The target is a VOC domain-containing protein from Actinomycetes.

Target sequence: MAGGRDPRTRLDALARRRQRMTVRGIDHVGVTVPDLDAATEFFARAFGAEVLYDTLPRAHGPKGGWATERRLGVPQGTAEVAVRMLRLPNGPGIELFEFSGPRQGGAALPCDLGWQHVALYVDDLDEALRMVMEAGGVWLSEPVPLPGPEAGERNRFAYCRTPWGGTVELLTYPDAQPYEKETDQRRWRP

Starting antibody Fv, numbered sequentially along each chain (H: heavy, L: light; target residues carry no prefix): VH: EVQLVESGGGLVQPGGSLRLSCVASGFILRYYNINWVRQAPGKGLEWLSYINRDGNLIYYADSVKGRFTISRDNAKNSMYLQMNSLRAEDTAVYYCVRSGGDGYYIYGGLALSSWGQGTLVTVSS VL: DIVMTQSPLSLPVTPGEPASISCRSSQSLEDYGIIYLDWYLQKPGQSPQLLIYLASNRDSGVPDRFSGSGSGTDFTLKISRVEAEDVGVYYCMQSVQSATFGQGTRLEIK

A model of the two together, with the target as the first chain:
Amino acid sequence: MAGGRDPRTRLDALARRRQRMTVRGIDHVGVTVPDLDAATEFFARAFGAEVLYDTLPRAHGPKGGWATERRLGVPQGTAEVAVRMLRLPNGPGIELFEFSGPRQGGAALPCDLGWQHVALYVDDLDEALRMVMEAGGVWLSEPVPLPGPEAGERNRFAYCRTPWGGTVELLTYPDAQPYEKETDQRRWRP
Amino acid sequence: EVQLVESGGGLVQPGGSLRLSCVASGFILRYYNINWVRQAPGKGLEWLSYINRDGNLIYYADSVKGRFTISRDNAKNSMYLQMNSLRAEDTAVYYCVRSGGDGYYIYGGLALSSWGQGTLVTVSS
Amino acid sequence: DIVMTQSPLSLPVTPGEPASISCRSSQSLEDYGIIYLDWYLQKPGQSPQLLIYLASNRDSGVPDRFSGSGSGTDFTLKISRVEAEDVGVYYCMQSVQSATFGQGTRLEIK
Repeated sequence: MAGGRDPRTRLDALARRRQRMTVRGIDHVGVTVPDLDAATEFFARAFGAEVLYDTLPRAHGPKGGWATERRLGVPQGTAEVAVRMLRLPNGPGIELFEFSGPRQGGAALPCDLGWQHVALYVDDLDEALRMVMEAGGVWLSEPVPLPGPEAGERNRFAYCRTPWGGTVELLTYPDAQPYEKETDQRRWRP
Repeated sequence: EVQLVESGGGLVQPGGSLRLSCVASGFILRYYNINWVRQAPGKGLEWLSYINRDGNLIYYADSVKGRFTISRDNAKNSMYLQMNSLRAEDTAVYYCVRSGGDGYYIYGGLALSSWGQGTLVTVSS
Repeated sequence: DIVMTQSPLSLPVTPGEPASISCRSSQSLEDYGIIYLDWYLQKPGQSPQLLIYLASNRDSGVPDRFSGSGSGTDFTLKISRVEAEDVGVYYCMQSVQSATFGQGTRLEIK
């Protein structure tokens, strides 16, 4: 076969293409809220969220029944009241769920097993915290430096709570992060 | 081989109690939802009770609600039906039944795919 | 309460011929676009076995001569060519609300 092509170079390229994962990333996160309309207003005021569409408009009436309960693994008598997809200015969507039913626990503590928080990238952390508080949220601490592999003079984060007790991290990292010297892989950036 | 083996059936007087057991083998019980179904002699099938894999969602047919209690012990690969205040109309063969099988989705359906051989309960004075 | 009505209640068939069993529900069996209707066969002296789940899906190992169809409140189990081993009682079952079996259809060879 004519051509002095290095077969190792072609095999490397094919191997990288074959390493594609079936998962392409986080498409959205789901959040159970006590009042879908109030939660929509909070996300809009605090984070600039916009309604993308309603999966279950409140006017259609609640969706429930035994088959729904079995499919979702929720207590008997639980129904979906309203379901809404929000979008942020960039990144994955936030899907809001409002349920009704005889049993519903309060917000999980950060030490409870499960998803603990979502993190939102912001350009101005102090302003973002102020917007959260004006929208009815509560900050847990002042911004502090990002730790260790994420550290940088201007790299900072803070935790806050939504009005119903959900935990949100706000962060910014305009400076290079030390982990970048240890690997060629990079975090997804908004 | 998927197997469900019921035991604990027998003769009991009206108003009495009986506890049925079902031992699973050939699969890991904690991944599956379980049902009890009965069949009176010469009659059709009657679904009685359901318990999901975690034990946090339980249903009963109206005919047995308040008298029967379903439970599971995933560590022992076992399921149970406690039957109290038994009546003559509870006379039947009782089956424990696994919902679903390997490799397909049932979307919260029952899909009663694996049945035990049944155990006979006779309620008679 | 959802009532399940089967017809016929008795179905004599000649081997090699098709058979059809009807099941009607008093309410729709659909939720989220999923139809919660199963078919079961109880052969003489045996425990019931699943044939079709969610209206049209054959369980593992069920011959392709069995098919399920229907929507809303009307459902059908068809056997394209009845064999001697198909003798028994056929039950439909809904699981959209509670769980309810039909009264059964006895299939016999003639």

All structures and binding changes described here are computed predictions, not measurements.

The first variant carries H:G108P, in CDR-H3, where the glycine backbone hydrogen-bonds to target Arg70. Predicted binding of H:G108P vs. the starting design: weaker. The variant has no reliable modelled pose, so its contacts are unknown. Proline restricts the backbone and lacks an amide hydrogen, and the loop probably needs the flexibility or small size of glycine to reach Arg70. The starting design remains the incumbent, the best design so far.

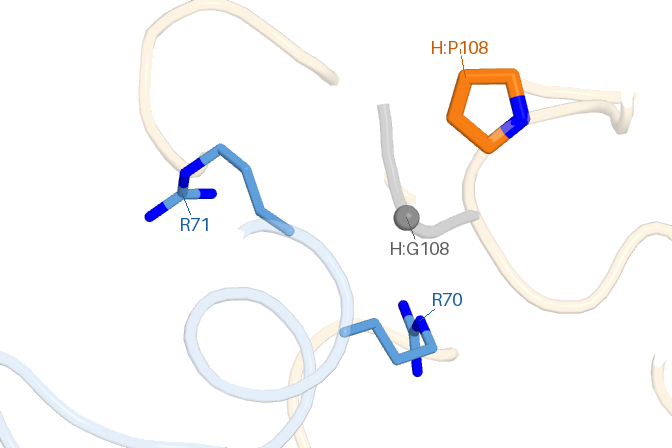
H:G108P near target Arg70 and Arg71, with the old residue in gray, the new one in orange and target residues in blue. The close-ups each come from a single predicted structure, whose polar contacts are dashed; the text counts only contacts that most of the models share.

L:D31S and L:S95D are tested together. In CDR-L1, L:Asp31 forms a salt bridge with Arg71 and a hydrogen bond with Thr68; in CDR-L3, the L:Ser95 backbone hydrogen-bonds to Arg70. It seems that this pair, when placed in the incumbent, is unfavorable to predicted binding, and it is dropped. No dependable complex emerges. Serine cannot keep the salt bridge, and aspartate may be hard to bury at L:95, but the two effects cannot be separated.

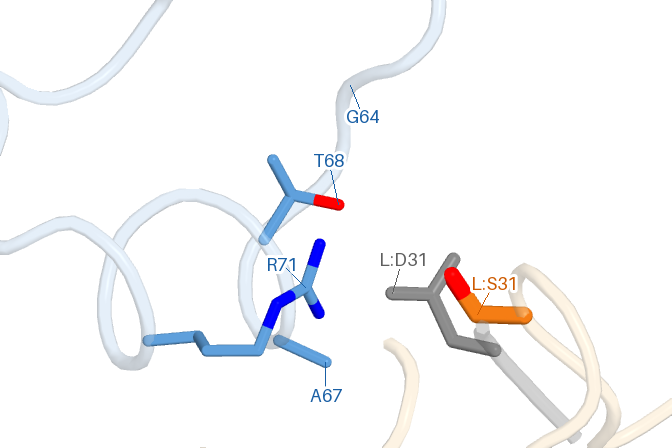
L:D31S with target Ala67, Thr68 and Arg71.

H:N56K and L:I34L alter peripheral residues: H:Asn56 in CDR-H2 only grazes Gly73, and L:Ile34 in CDR-L1 has a similarly faint contact with Arg71. This form of the binder is predicted to grip the target far less tightly and is discarded. Its placement on the target is uncertain, and the slight original contacts do not explain so large a loss.

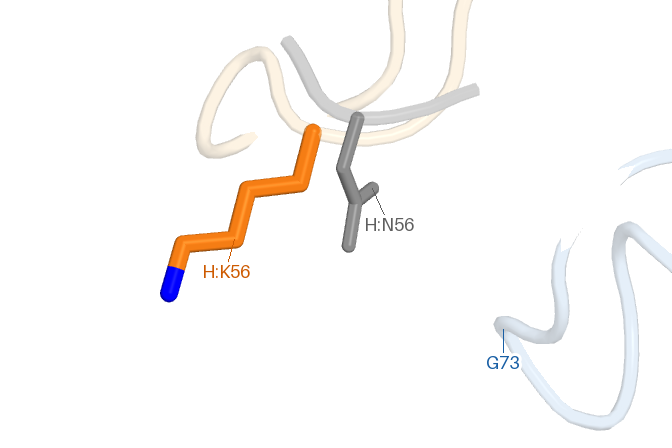
H:N56K beside target Gly73.

The next variant combines H:N56G, H:L57I and H:Y59D in CDR-H2 with H:G108L. H:Asn56 brushes Gly73, H:Leu57 lies against Glu69, Arg70 and Gln76, and H:Gly108 bonds to Arg70. H:Tyr59 packs against Trp66, Arg70 and Gln76 while hydrogen-bonding to Glu69 and the Trp66 backbone. Predicted binding vs. the incumbent: much weaker, so the set is rejected. No trustworthy pose results. Exchanging a well-packed ring for a carboxylate next to Glu69 is a plausible cause, as is losing the glycine again, although no mutation is isolated.

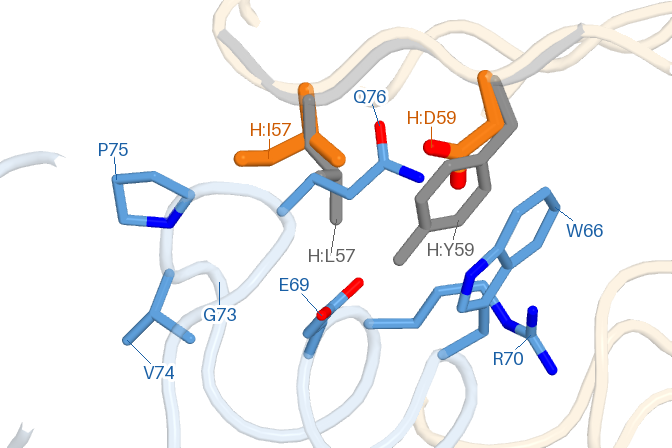
H:Y59D and H:L57I, laid onto the earlier design's pose, with target Trp66, Glu69, Arg70 and Gln76.

H:Y59W changes that same tyrosine alone, with its packing and its hydrogen bonds to Glu69 and the Trp66 backbone. It appears that H:Y59W is favorable to predicted binding, and the variant becomes the incumbent. Tryptophan packs against Trp66, Glu69 and Gln76 and still hydrogen-bonds to Glu69, while giving up the backbone bond and the Arg70 contact. H:Tyr50 now reaches Trp66, and H:Leu57 moves from its former partners to Gly73 and Val74. The indole likely suits this site because it offers a broader surface while retaining a hydrogen-bond donor.

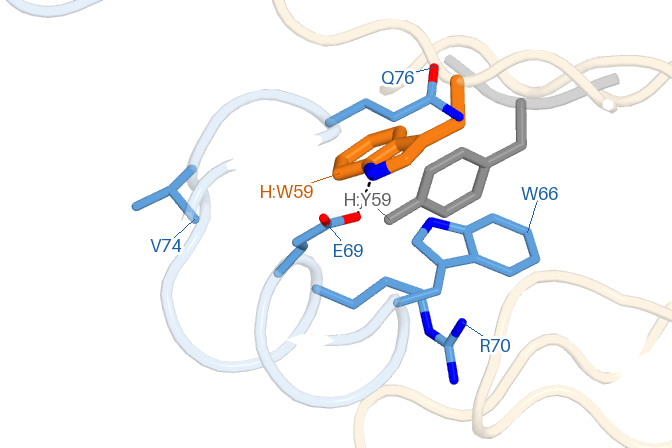
H:Y59W with target Trp66, Glu69, Arg70, Val74 and Gln76.

L:D31E, L:Y32K, L:S98T and L:A99S span CDR-L1 and CDR-L3. In the current incumbent, L:Asp31 forms a salt bridge with Lys63, and L:Tyr32 rests against Lys63 and Arg71. L:Ser98 skims Trp66, and L:Ala99 packs against it. The resulting binder is expected to hold the target much less tightly and is not retained. Its pose is unresolved. A lysine placed between Lys63 and Arg71 could be repelled by both, though the other mutations may contribute.

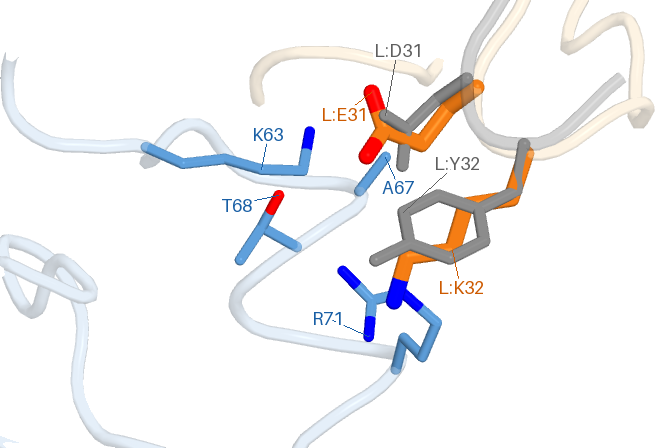
L:Y32K and L:D31E, laid onto the earlier design's pose, with target Lys63, Ala67, Thr68 and Arg71.

H:L110E, in CDR-H3, and L:A99K replace nonpolar residues that both pack against Trp66. Predicted binding of the pair vs. the incumbent: far weaker, and neither is kept. The model finds no convincing arrangement of the complex. Both mutations bring charge to the surface enclosing the tryptophan, where shedding water from a charged group is probably costly.

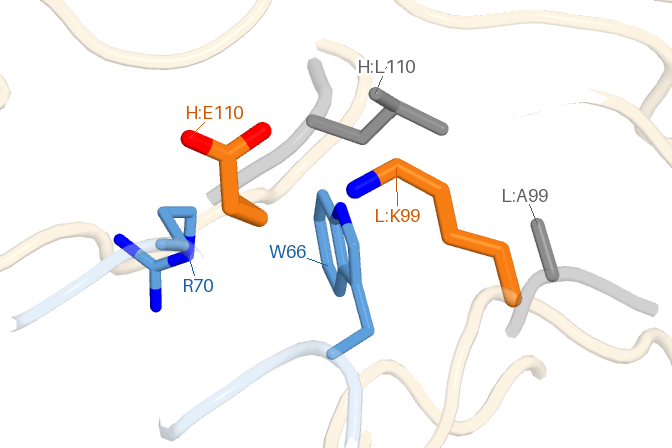
H:L110E and L:A99K with target Trp66 and Arg70.

H:I58P and L:V96D come next. H:Ile58 in CDR-H2 has a marginal contact with Gln76, and L:Val96 in CDR-L3 makes backbone-to-backbone hydrogen bonds with Trp66 and Ala67. The pair seems inconsequential for predicted binding, and the incumbent stands. Proline remains at the fringe of Gln76, and aspartate preserves the backbone bonds. L:96 presumably tolerates this change because it engages the target through its main chain.

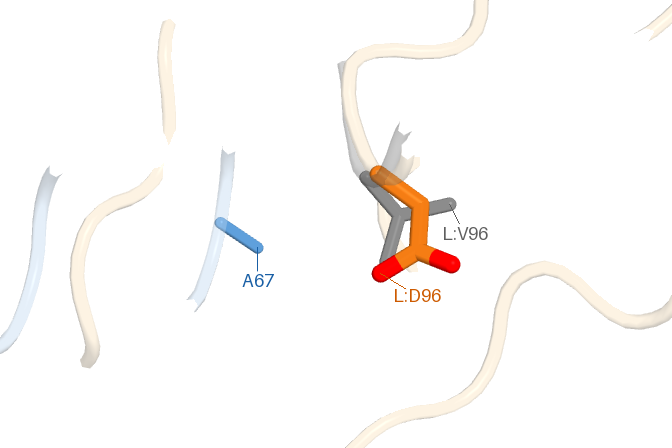
L:V96D beside target Ala67.

L:Y32E and L:S98L replace the tyrosine lying against Lys63 and Arg71 and the serine at the edge of Trp66. The doubly mutated binder is predicted to grip the target more tightly and becomes the incumbent. Glutamate keeps the tyrosine's packing partners and adds a salt bridge to Lys63, while leucine packs against Trp66. The L:Ala99 contact with Trp66 and a backbone hydrogen bond from H:Tyr60 to Gln76 disappear. An acid beside basic residues and a nonpolar group beside an indole are both sensible matches, and either or both may account for the gain.

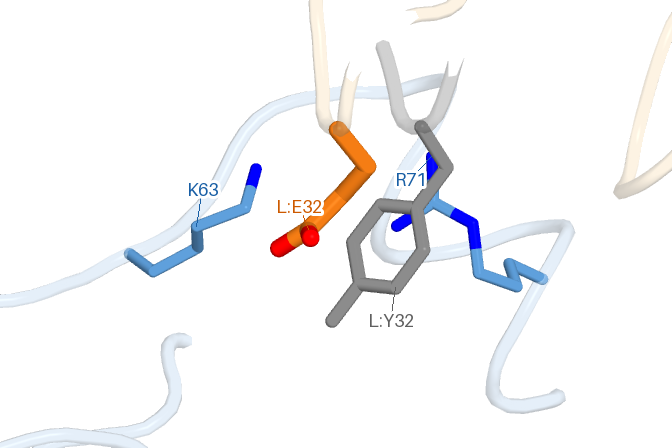
L:Y32E with target Lys63 and Arg71.

L:D31I and L:S95L follow. L:Asp31 now forms salt bridges with Lys63 and Arg71, while L:Ser95 packs against Trp66 and hydrogen-bonds to Arg70 through both backbone and side chain. Predicted binding vs. the incumbent: weaker, so the pair is set aside. Isoleucine makes only a glancing contact with Ala67, and neighboring L:Glu32 stops packing against Lys63. Leucine keeps the backbone bond and packs against Arg70, but loses Trp66 and the side-chain bond. The missing salt bridges are a likely cause, possibly compounded by extra bulk at L:95.

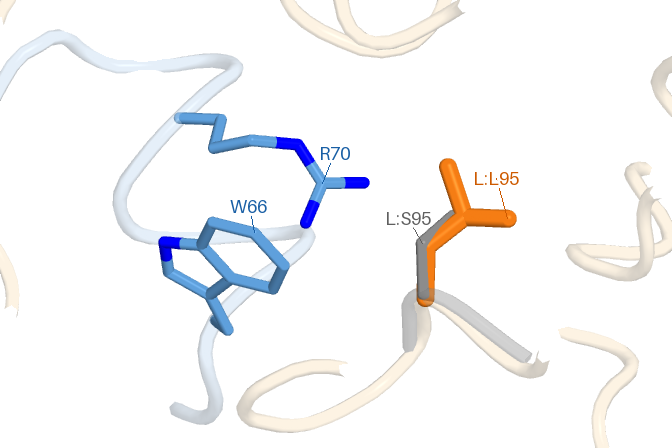
L:S95L with target Trp66 and Arg70.

H:N56R and H:G109E alter residues with little direct contact: H:Asn56 now brushes Arg103, and H:Gly109 in CDR-H3 just reaches Arg70. Together they appear inconsequential for predicted binding and are not carried forward. Arginine finds no persistent partner, whereas glutamate packs against Arg70 and forms a salt bridge with it. H:Trp59 gains Arg70, L:Asp31 gains Ala67 and the H:Tyr60 bond returns, but the H:Gly108 bond to Arg70 and the H:Leu57 contact with Pro75 are lost. The new salt bridge may simply trade one way of holding Arg70 for another.

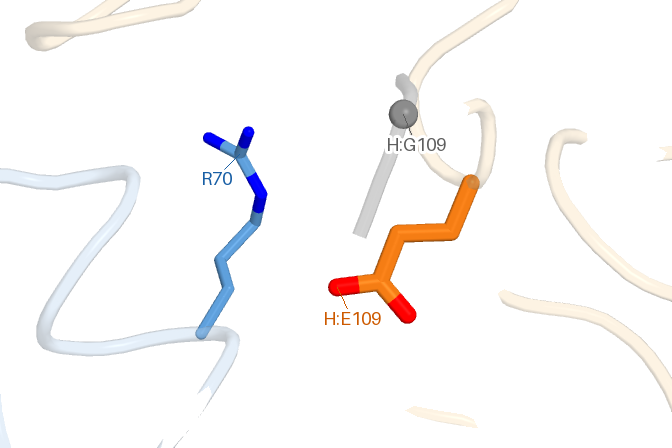
H:G109E with target Arg70, the old binder laid onto the new pose.

L:E32D shortens the glutamate that packs against Lys63 and Arg71 and pairs electrostatically with Lys63. The L:E32D form is expected to grip the target about as tightly, so glutamate stays. Aspartate loses the packing but forms salt bridges with both basic residues, and L:Asp31 gains a hydrogen bond to Thr68. Either acid seems to serve here, suggesting that charge matters more than exact length.

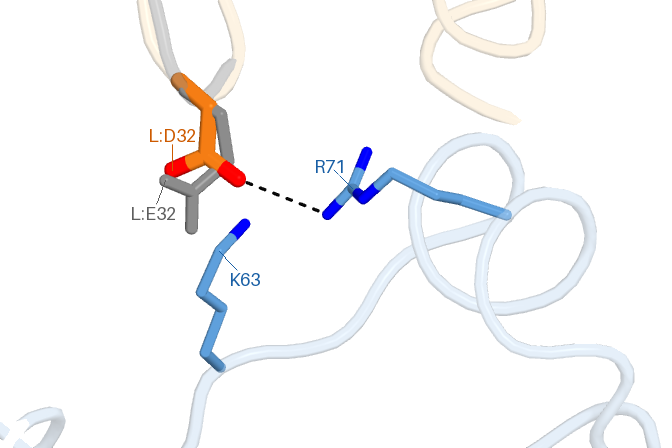
L:E32D with target Lys63 and Arg71.

H:L57Y, H:L110F, L:S95A and L:Q97E are introduced together. H:Leu57 lies along Gly73, Val74 and Pro75, and H:Leu110 against Trp66. L:Ser95 contacts Trp66 and bonds to Arg70, and L:Gln97 in CDR-L3 lightly touches Gly65 and Trp66. Predicted binding vs. the incumbent: weaker, and the set is dropped. Tyrosine keeps its packing and adds a hydrogen bond to the Gly73 backbone, phenylalanine reaches Arg70 as well as Trp66, and L:Asp31 gains Ala67. Glutamate stays peripheral, while alanine retains only the backbone bond to Arg70. The losses at L:95 or crowding by the rings could outweigh the additions, but the contacts do not settle the cause.

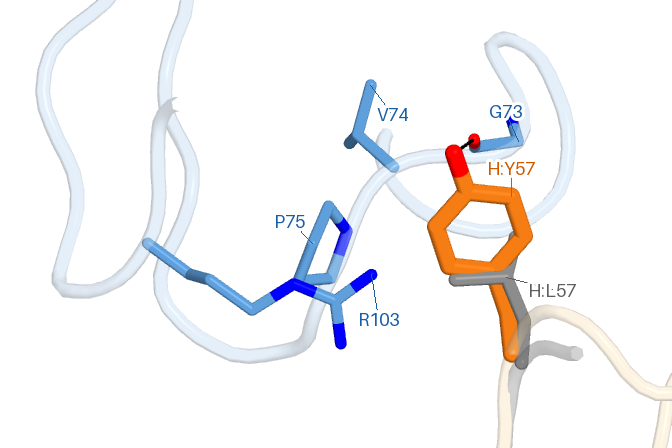
H:L57Y with target Gly73, Val74, Pro75 and Arg103.

Another variant joins H:I58P, the CDR-H3 mutations H:G101T and H:G103D, and L:S95T. None of these heavy-chain positions has a stable target contact in the incumbent, whereas L:Ser95 engages Trp66 and Arg70. It seems that this set is favorable to predicted binding, and it becomes the incumbent. Threonine keeps the Trp66 packing and the backbone bond to Arg70, though not the side-chain bond. H:Pro58 grazes Gln76, H:Tyr60 regains its backbone bond to Gln76, and the new CDR-H3 residues stay off the target. Stiffer loops or a snugger fit at L:95 might help, but the contacts explain little and no single mutation can be credited.

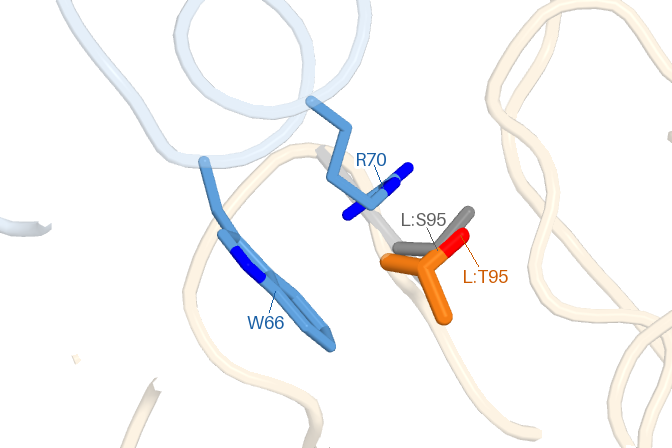
L:S95T with target Trp66 and Arg70.

L:L98F substitutes an aromatic ring for the leucine packed against Trp66. The L:L98F form is predicted to grip the target far less tightly, and leucine is retained. Phenylalanine still contacts Trp66 and extends to Gln76, but L:Thr95 loses its contact with Trp66. The larger, rigid side chain probably disturbs the fit of CDR-L3 around the tryptophan.

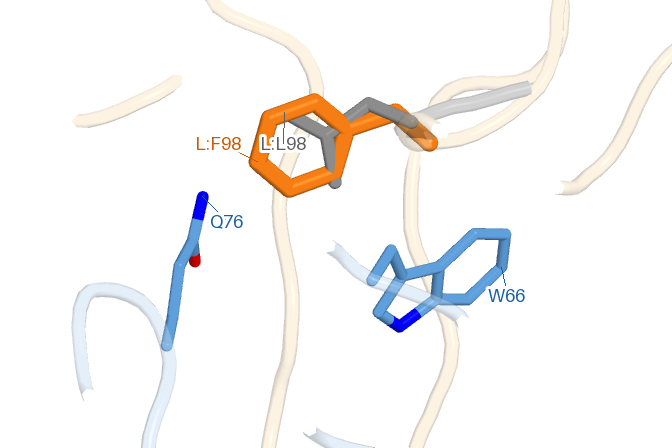
L:L98F with target Trp66 and Gln76, the old binder laid onto the new pose.

L:Y36L and L:L98R replace the CDR-L1 tyrosine that packs against Ala67 and hydrogen-bonds to Arg71, and the same leucine beside Trp66. Predicted binding vs. the incumbent: much weaker, so neither is adopted. L:Leu36 scarcely reaches Ala67 and has no bond to Arg71, while L:Arg98 still packs against Trp66. H:Trp59 gains contact with Arg70, and L:Glu32 forms a salt bridge with Arg71. These apparently cannot offset the lost tyrosine, the long charged side chain at L:98, or both.

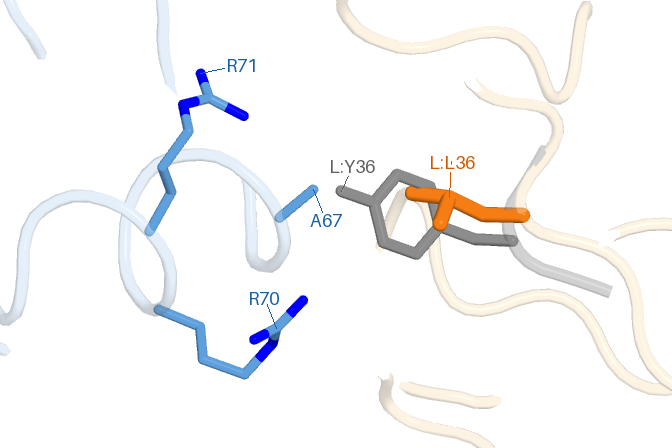
L:Y36L with target Ala67, Arg70 and Arg71.

The best design overall carries H:I58P, H:Y59W, H:G101T, H:G103D, L:Y32E, L:S95T and L:S98L. It is predicted to bind far better than the starting design, with moderate confidence in the modelled interface.

Final sequence: VH: EVQLVESGGGLVQPGGSLRLSCVASGFILRYYNINWVRQAPGKGLEWLSYINRDGNLPWYADSVKGRFTISRDNAKNSMYLQMNSLRAEDTAVYYCVRSGTDDYYIYGGLALSSWGQGTLVTVSS VL: DIVMTQSPLSLPVTPGEPASISCRSSQSLEDEGIIYLDWYLQKPGQSPQLLIYLASNRDSGVPDRFSGSGSGTDFTLKISRVEAEDVGVYYCMQTVQLATFGQGTRLEIK

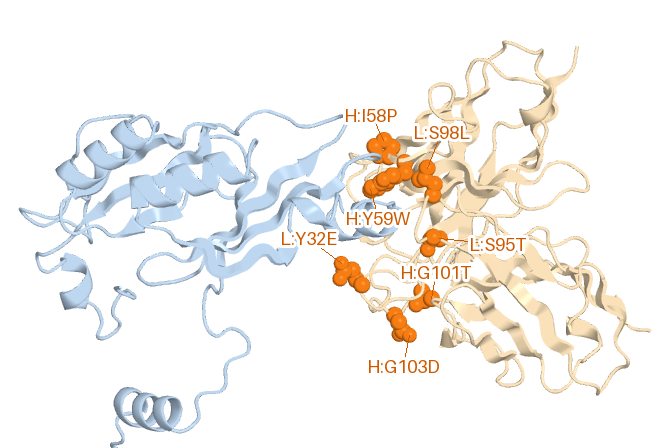
The final complex, with the target in pale blue, the binder in pale orange and side chains that differ from the start as orange spheres.

The predictions favor a binder that encloses the helical stretch from Trp66 to Arg71. Trp66 is best served by uncharged, closely fitting neighbors: H:Trp47, H:Tyr50, H:Trp59, H:Leu110, L:Thr95 and L:Leu98. Tryptophan at H:59, which also hydrogen-bonds to Glu69, is the only gain traced to a single mutation. The basic pair Lys63 and Arg71 favors aspartate at L:31, either acid at L:32, and tyrosine at L:36. Backbone hydrogen bonds from H:Gly108 and L:Thr95 hold Arg70, and those from L:Val96 hold Trp66 and Ala67, favoring glycine at H:108 and a small hydroxyl-bearing residue at L:95 while leaving some freedom at L:96. At the edge, H:Leu57 covers the loop from Gly73 to Pro75.

The predictions disfavor proline at H:108 and phenylalanine at L:98. With less certainty, because the mutations came in groups, they also argue against charge at H:59, H:110, L:98 or L:99, lysine at L:32, and removal of L:Asp31 or L:Tyr36. Added contacts alone do not ensure stronger predicted binding, particularly when they displace existing ones around Trp66 and Arg70.